# Side-chain edits in a minibinder against a bacterial DUF2703 protein

The target is a bacterial DUF2703 domain-containing protein, possibly a single domain of it.

Target sequence: MNVKILVLYNNSCPSFEEAMVRIKEVIQENNFSTELTTKLLTSDEEAEKWKFIGSPTILINDKDIDPVDSNVFRLDNCRVYIKEDGNISPIPSKAIIKNALLNN

Starting binder sequence: DNDGFEIVLDITRADGSRNLSQIPAKFFSQQYLKRVLEYLERKYGKVVKISDSTFAFYNANGRLFATLIVRREKAQ

The predicted pose of the binder on its target:
Amino acid sequence: MNVKILVLYNNSCPSFEEAMVRIKEVIQENNFSTELTTKLLTSDEEAEKWKFIGSPTILINDKDIDPVDSNVFRLDNCRVYIKEDGNISPIPSKAIIKNALLNN
Amino acid sequence: DNDGFEIVLDITRADGSRNLSQIPAKFFSQQYLKRVLEYLERKYGKVVKISDSTFAFYNANGRLFATLIVRREKAQ
């Protein structure tokens, strides 16, 4: 079973590369079969079309790994993630990524 | 990173509980802080800026529910 992962990002929030490293580590450590792609968004119009709430947004089979009830779609938004211990992070934890992959 | 510095998001709640979030300075911007404040406002109540580094959150009854202090510290 090949899970589709799409990472939406912008050029103004610097966490994208480290998020990609972490996603790849989770895939390798757990032997997931994935099709990993990325999409750079370049306008607020694209952010509205993709319902982009901030960079990076990680979609697994078109579902956000950490959904937030927000309708603010702007290009230059940075994503806030909350780790298992309640601590705030700009990048999702390995546990969040792994659980999202397991629940597909 | 910014010369080995981290940003510490130091949250104290009215019940005395505390979270310390450590973020490499290269990931922290005013834009990111705005997102953090929006998240905390949804969770704890109306935000009031005390200073550039200190924010208070008041619940619907006007009581202080949480305080955020933003500090810059040398990373290990």
């Amino acid at each position: 079973m090949n899970v589709k992962i799409l990472v939406l990002y912008n050029n103004s929030c610097p966490s994208f590369e480290e998020a990609m490293v972490r996603i790849k580590e989770v895939i390798q450590e757990n032997n997931f079969s994935t099709e990993l792609t990325t999409k750079l968004l370049t306008s607020d119009e694209e952010a509205e079309k993709w319902k982009f709430i901030g960079s990076p947004t990680i979609l697994i089979n078109d579902k956000d790994i950490d959904p937030v009830d927000s309708n603010v779609f702007r290009l230059d938004n940075c994503r806030v993630y909350i780790k298992e211990d309640g601590n705030i992070s700009p990048i999702p934890s390995k546990a969040i990524i792994k659980n999202a992959l397991l629940n597909n | 990173d910014n010369d080995g510095f981290e940003i510490v998001l130091d949250i104290t709640r009215a019940d005395g509980s505390r979270n310390l979030s450590q973020i490499p300075a290269k990931f922290f911007s005013q834009q990111y802080l705005k997102r953090v404040l929006e998240y905390l406002e949804r969770k704890y109540g109306k935000v009031v800026k005390i200073s550039d580094s200190t924010f208070a959150f008041y619940n619907a009854n006007g009581r202080l529910f949480a305080t955020l202090i933003v500090r810059r510290e040398k990373a290990q």

Nothing here is measured experimentally: all structures and binding effects are computational predictions.

## Step 1. L20Y

The starting binder is the first parent, meaning the best design so far. Its Leu20, in strand 2, forms a backbone hydrogen bond with target Asn87. With tyrosine here, the binder is predicted to bind much worse. No reliable complex is modelled, and a bond made through the backbone does not explain this sensitivity to the side chain.

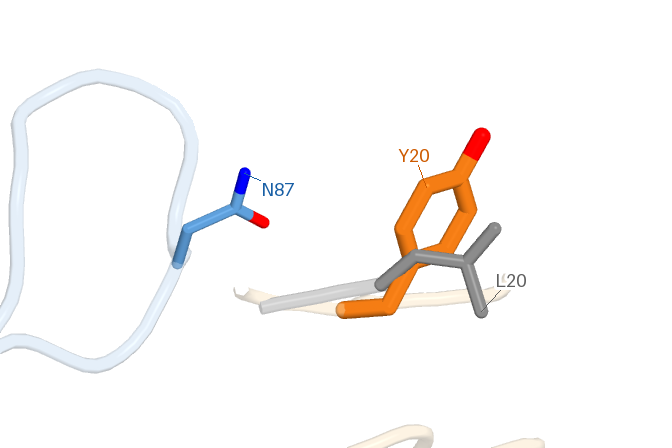
L20Y beside target Asn87, with the old side chain in gray, the new one in orange and target residues in blue. Here and below, any dashes link polar atoms that lie close in one sampled model; the text goes by what most predictions agree on, which may be fewer bonds.

## Step 2. Y39S

Tyr39, in binder helix 1, rests against target Ile82. Predicted affinity is far lower with serine. The variant's placement is uncertain, but serine is probably too small to cover the hydrophobic surface that the ring reaches.

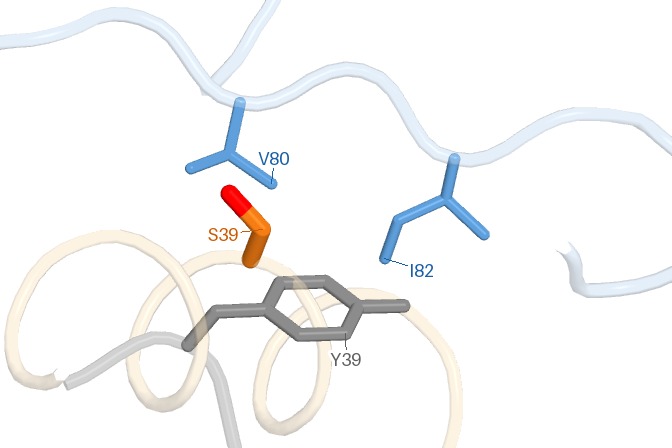
Y39S with target Val80 and Ile82.

## Step 3. F27N

The binder's loop residue Phe27 contacts target Pro14, Ser15, Glu18, Pro90 and Ile91. Asparagine is expected to reduce affinity sharply. No dependable binding mode emerges, plausibly because a small polar amide cannot replace a ring across this broad, partly nonpolar patch.

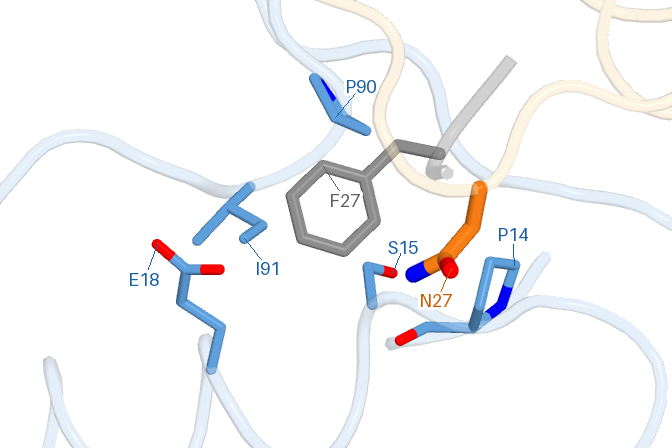
F27N with target Pro14, Ser15, Glu18, Pro90 and Ile91.

## Step 4. L40I

Leu40, in binder helix 1, only grazes target Ile88. The isoleucine variant is predicted to bind much worse and cannot be placed reliably. So slight a contact does not explain the loss; β-branching may disturb the helix or the binder's core.

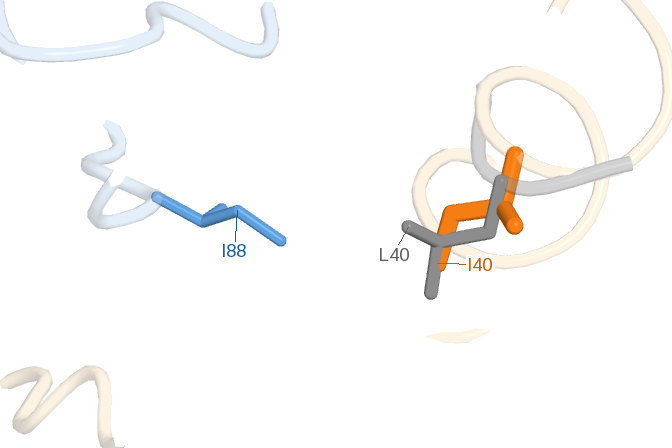
L40I near target Ile88.

## Step 5. Y32F

Tyr32, in binder helix 1, lies against target Val80 and Pro90 and hydrogen-bonds to the Ser89 backbone. Removing its hydroxyl is expected to enhance affinity greatly, and this variant becomes the parent.

Phe32 contacts target Val80, Ser89 and Pro90, while binder Tyr39 gains contact with target Ile88. In this mostly nonpolar site, the hydrogen bond probably does not repay the cost of stripping water from the hydroxyl.

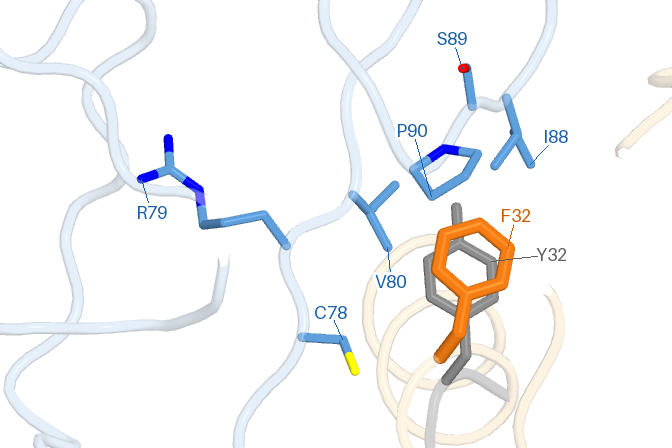
Y32F among target Cys78, Arg79, Val80, Ile88, Ser89 and Pro90.

## Step 6. L9A

Leu9, in binder strand 1, sits against target Ile88. With alanine, predicted affinity is lower. Ala9 still reaches Ile88, but other contacts shift: binder Ile23 now meets Ile88, for example, and binder Tyr39 no longer does. A methyl group likely fills this hydrophobic space less completely.

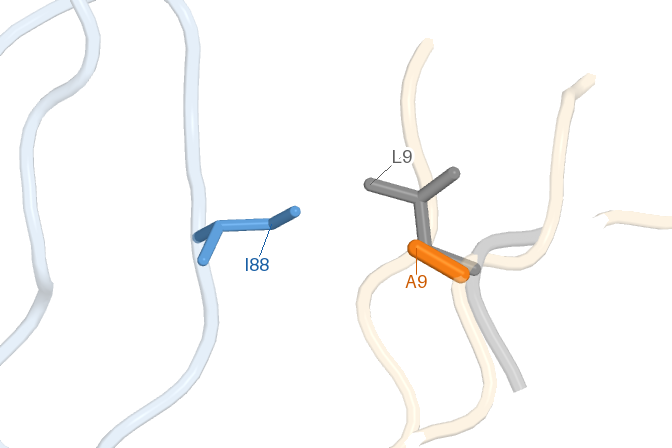
L9A beside target Ile88.

## Step 7. K26R

Lys26, in a binder loop, makes marginal contact with target Pro14. Arginine leaves predicted affinity essentially unchanged, and the parent is retained. Arg26 only brushes target Pro14 and Glu18, suggesting that either long, positively charged side chain suits this peripheral site.

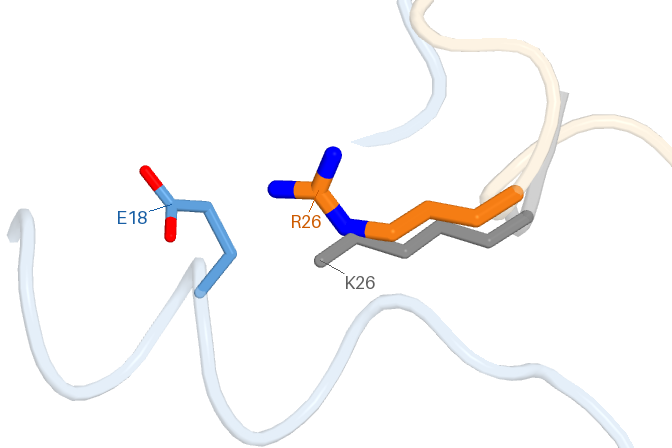
K26R near target Glu18.

## Step 8. K26I

The same binder lysine, at the edge of target Pro14, becomes isoleucine. This variant is predicted to bind far worse, with no well-defined complex. The original contact offers little explanation; lost charge or a branched side chain that constrains the loop may be responsible.

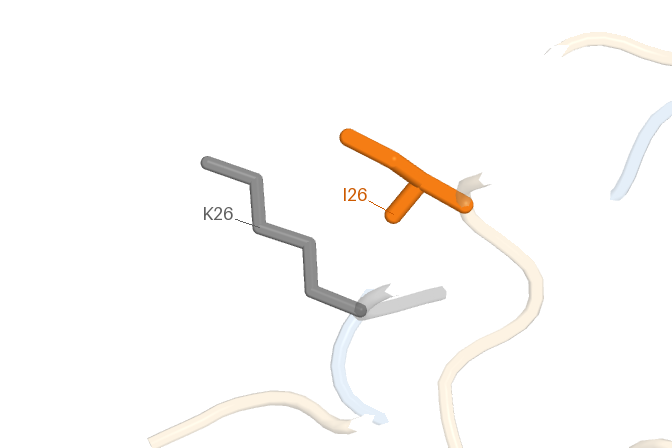
Close-up of K26I on the binder.

## Step 9. F32Y/Y39W

Binder Phe32 contacts target Val80, Ser89 and Pro90, and binder Tyr39 contacts target Ile82 and Ile88. Together, the edits are expected to reduce affinity greatly.

Tyr32 regains its hydrogen bond to the target Ser89 backbone and meets Cys78, Val80 and Pro90. Trp39 keeps target Ile82 but loses Ile88. Step 5 suggests that the restored hydroxyl contributes to the loss, while the effect of tryptophan cannot be separated.

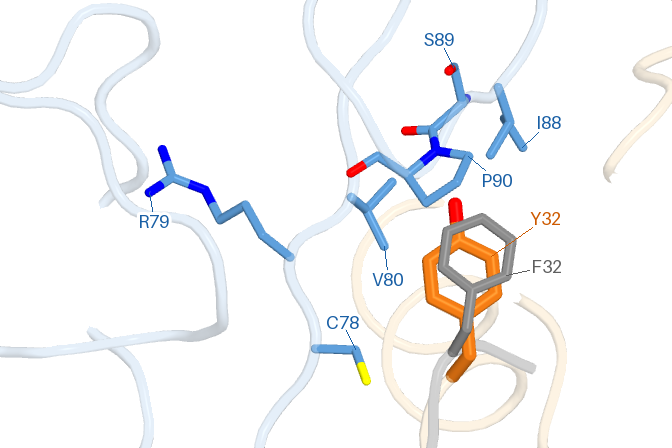
F32Y among target Cys78, Arg79, Val80, Ile88, Ser89 and Pro90.

## Step 10. Y39F

This edit removes the hydroxyl from binder Tyr39, which spans target Ile82 and Ile88. Predicted affinity is lower. Phe39 retains only the Ile82 contact, so the hydroxyl may help orient the ring. The substitution favored at binder position 32 thus does not transfer to position 39.

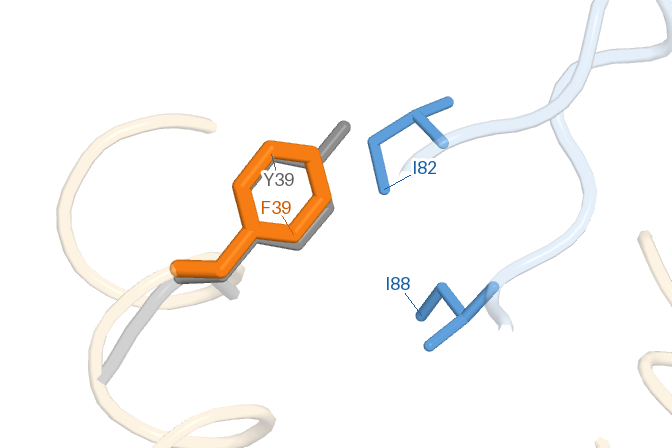
Y39F with target Ile82 and Ile88.

## Step 11. I11W/Q31H

Ile11, in binder strand 1, lightly touches target Ile88, and Gln31, in binder helix 1, skims target Ser12, Asp76 and Cys78. The double variant is predicted to bind worse.

Trp11 makes no consistent target contact, and His31 rests on target Asp76. Binder Asn19 and Val36 gain contact with target Gly86 and Val80, respectively, while binder Tyr39 loses target Ile88. The bulky tryptophan may disturb nearby packing, but either edit could account for the decline.

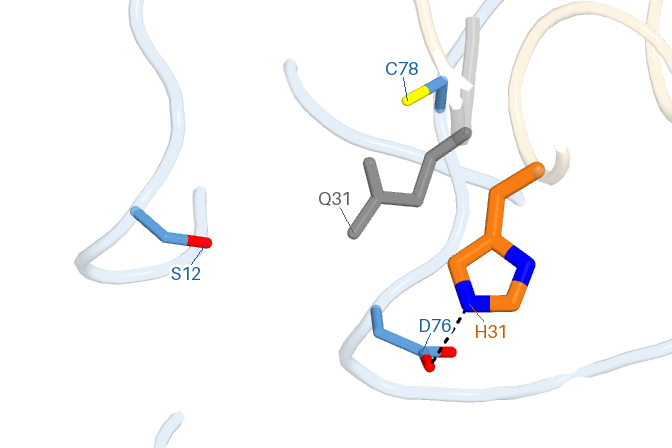
Q31H with target Ser12, Asp76 and Cys78.

## Step 12. L9K/Q31I

Binder Leu9 leans on target Ile88, while binder Gln31 has only glancing contact with target Ser12, Asp76 and Cys78. Predicted affinity is much lower with both replaced, and the bound arrangement is uncertain. A charge beside hydrophobic Ile88 is a plausible cause, although neither edit is tested alone.

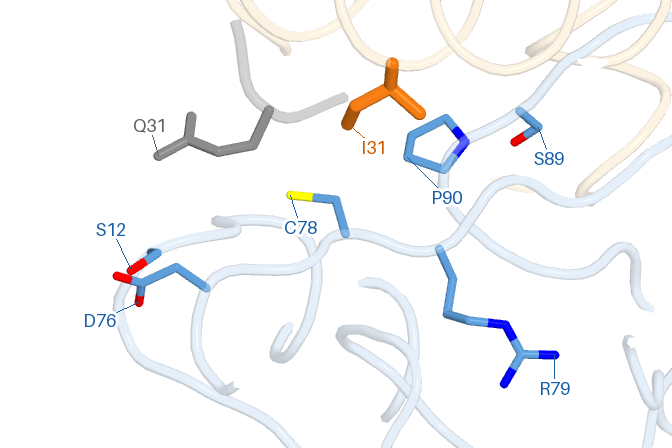
Q31I with target Ser12, Asp76, Cys78, Arg79, Ser89 and Pro90.

## Step 13. K26M

Methionine replaces binder Lys26, which just reaches target Pro14. The edit is expected to reduce affinity. Met26 keeps the same faint contact, so contacts do not explain the difference. Taken together, the variants here suggest that positive charge helps and that a flexible neutral chain is less disruptive than a β-branched one.

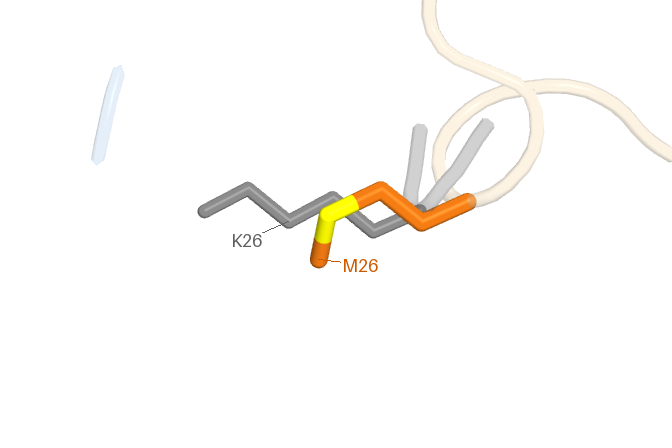
Close-up of K26M on the binder.

## Step 14. F32H

Binder Phe32, seated against target Val80, Ser89 and Pro90, becomes histidine. The variant is predicted to bind much worse, and no trustworthy complex results. Histidine and tyrosine both bring polar atoms to this site, which appears to prefer a wholly nonpolar ring.

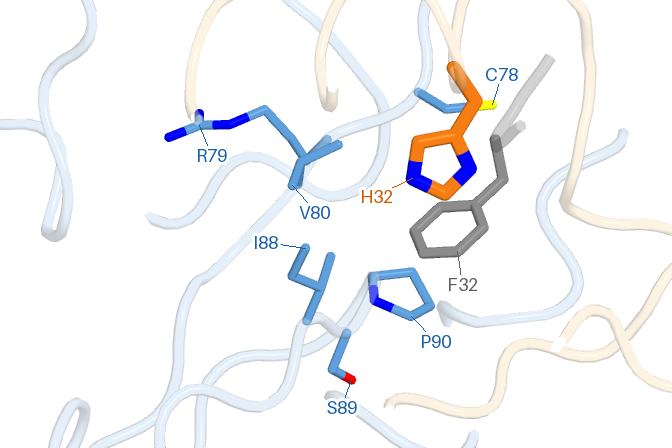
F32H among target Cys78, Arg79, Val80, Ile88, Ser89 and Pro90.

## Step 15. R35S

In the parent, Arg35 of helix 1 hydrogen-bonds to the backbones of target Ile53 and Cys78. Predicted affinity is higher with serine, and the edit joins Y32F in the new parent.

Ser35 lies against target Cys78 and keeps a hydrogen bond to its backbone. Binder Glu38 gains a salt bridge with target Arg74, although binder Phe27 loses target Pro14. A small, neutral side chain may let the helix settle while reducing positive charge near Arg74.

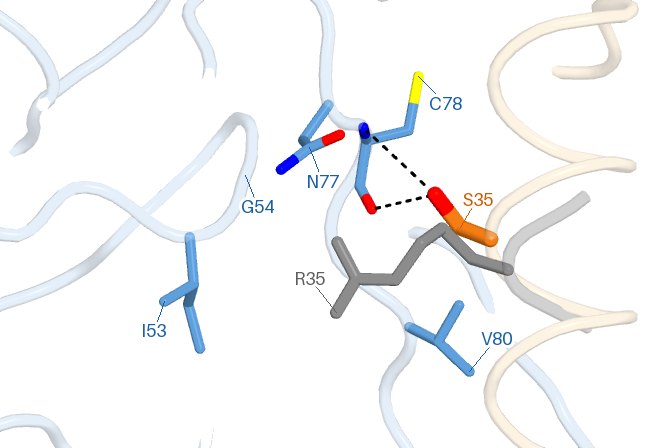
R35S with target Ile53, Gly54, Asn77, Cys78 and Val80.

## Step 16. N19Q

Asn19, in binder strand 2, hydrogen-bonds to target Asn87. Lengthening it to glutamine is expected to reduce affinity severely. The variant has no reliable placement; the extra methylene probably carries the amide beyond the position needed for that bond.

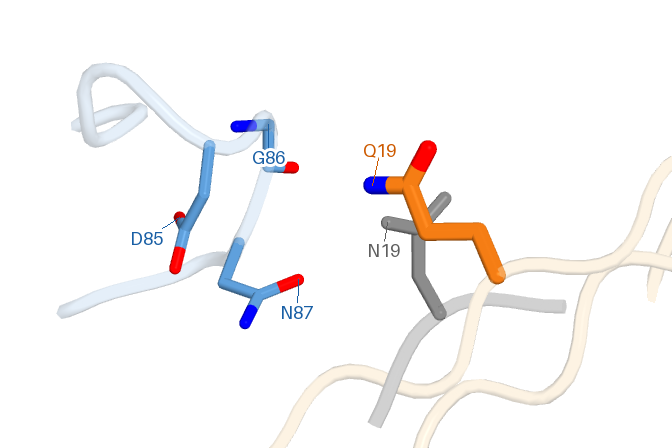
N19Q beside target Asp85, Gly86 and Asn87.

## Step 17. S35L

Binder Ser35 touches target Cys78 and hydrogen-bonds to its backbone. With leucine, the binder is predicted to bind far worse.

Leu35 contacts target Cys78, Arg79 and Val80, but the hydrogen bond disappears, as does the salt bridge from binder Glu38 to target Arg74. Binder Phe27 also trades target Glu18 for Pro14 and Pro90. Leucine likely shifts the helix, and its wider nonpolar contact does not appear to offset the lost polar interactions.

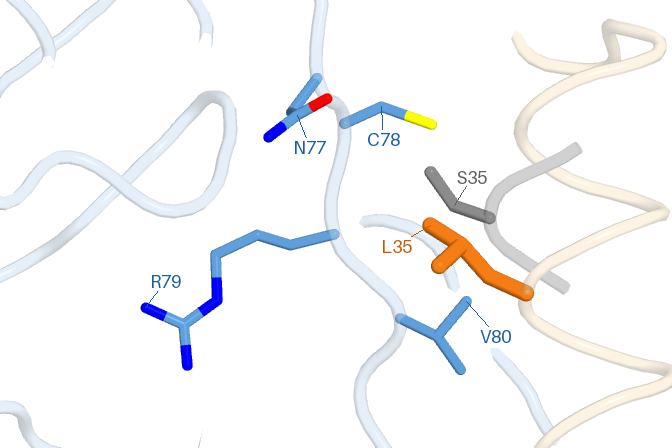
S35L with target Asn77, Cys78, Arg79 and Val80.

## Step 18. S29A/K34R

Ser29, in a binder loop, grazes target Cys78, and Lys34, in binder helix 1, sits near the like charge of target Arg74. The pair is expected to enhance affinity, and both edits are carried forward.

Ala29 lightly touches target Ser12, Pro14 and Cys78. Arg34 remains near target Arg74 but hydrogen-bonds to Asn77 and the Asp76 backbone. Binder Gln31 gains a hydrogen bond to target Asp76, and binder Phe32 reaches target Ile88. These bonds may secure the helix against the target loop, though neither edit can be credited alone.

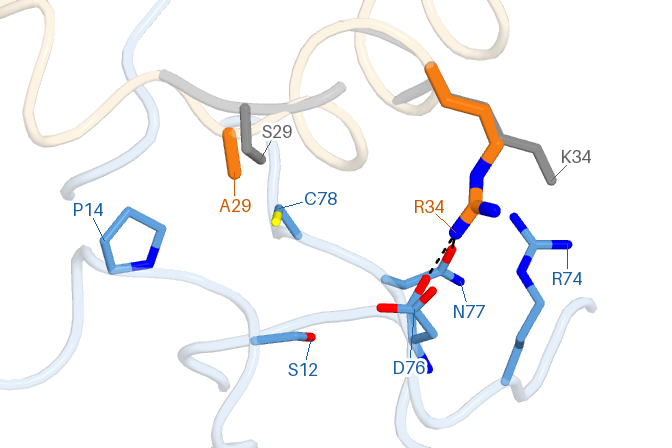
S29A/K34R with target Ser12, Pro14, Arg74, Asp76, Asn77 and Cys78.

## Final design and target preferences

The best design carries S29A/Y32F/K34R/R35S. It is predicted to bind far better than the starting binder, and its interface is modelled with confidence.

Final binder sequence: DNDGFEIVLDITRADGSRNLSQIPAKFFAQQFLRSVLEYLERKYGKVVKISDSTFAFYNANGRLFATLIVRREKAQ

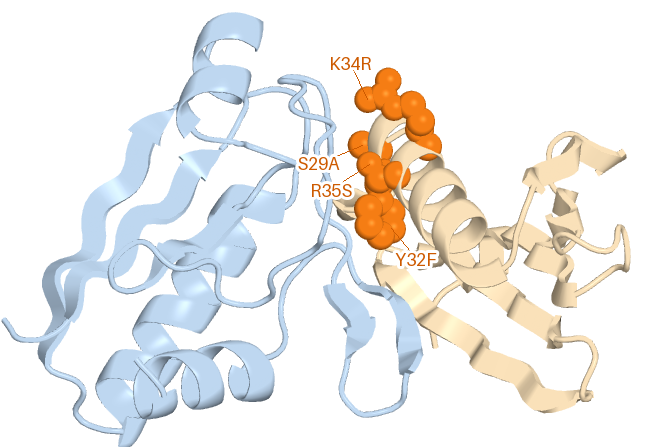
The final complex, with the target in pale blue, the binder in pale orange and side chains that differ from the start as orange spheres.

The predictions favor a hydrophobic center covering target Val80, Ile82, Ile88 and Pro90. On the binder, this means phenylalanine at 32, tyrosine at 39 and leucine at 9, alongside Ile23 and Val36. Binder Phe27 extends the interface to target Glu18 and Ile91.

Around this center, they favor polar groups of the right length. Binder Asn19, Leu20 and Ser21 hydrogen-bond along target Asp85 to Ile88. Binder Gln31, Arg34 and the small Ser35 bond to the target loop from Asp76 to Cys78, and binder Glu38 pairs with target Arg74. Support for binder Arg34 comes only in combination with Ala29.

The predictions disfavor polar rings at binder position 32, small polar residues at 27 or 39, leucine at 35 and a longer amide at 19. They also favor keeping binder Leu20, Leu40 and a positive charge at 26, even though these side chains make little direct contact with the target.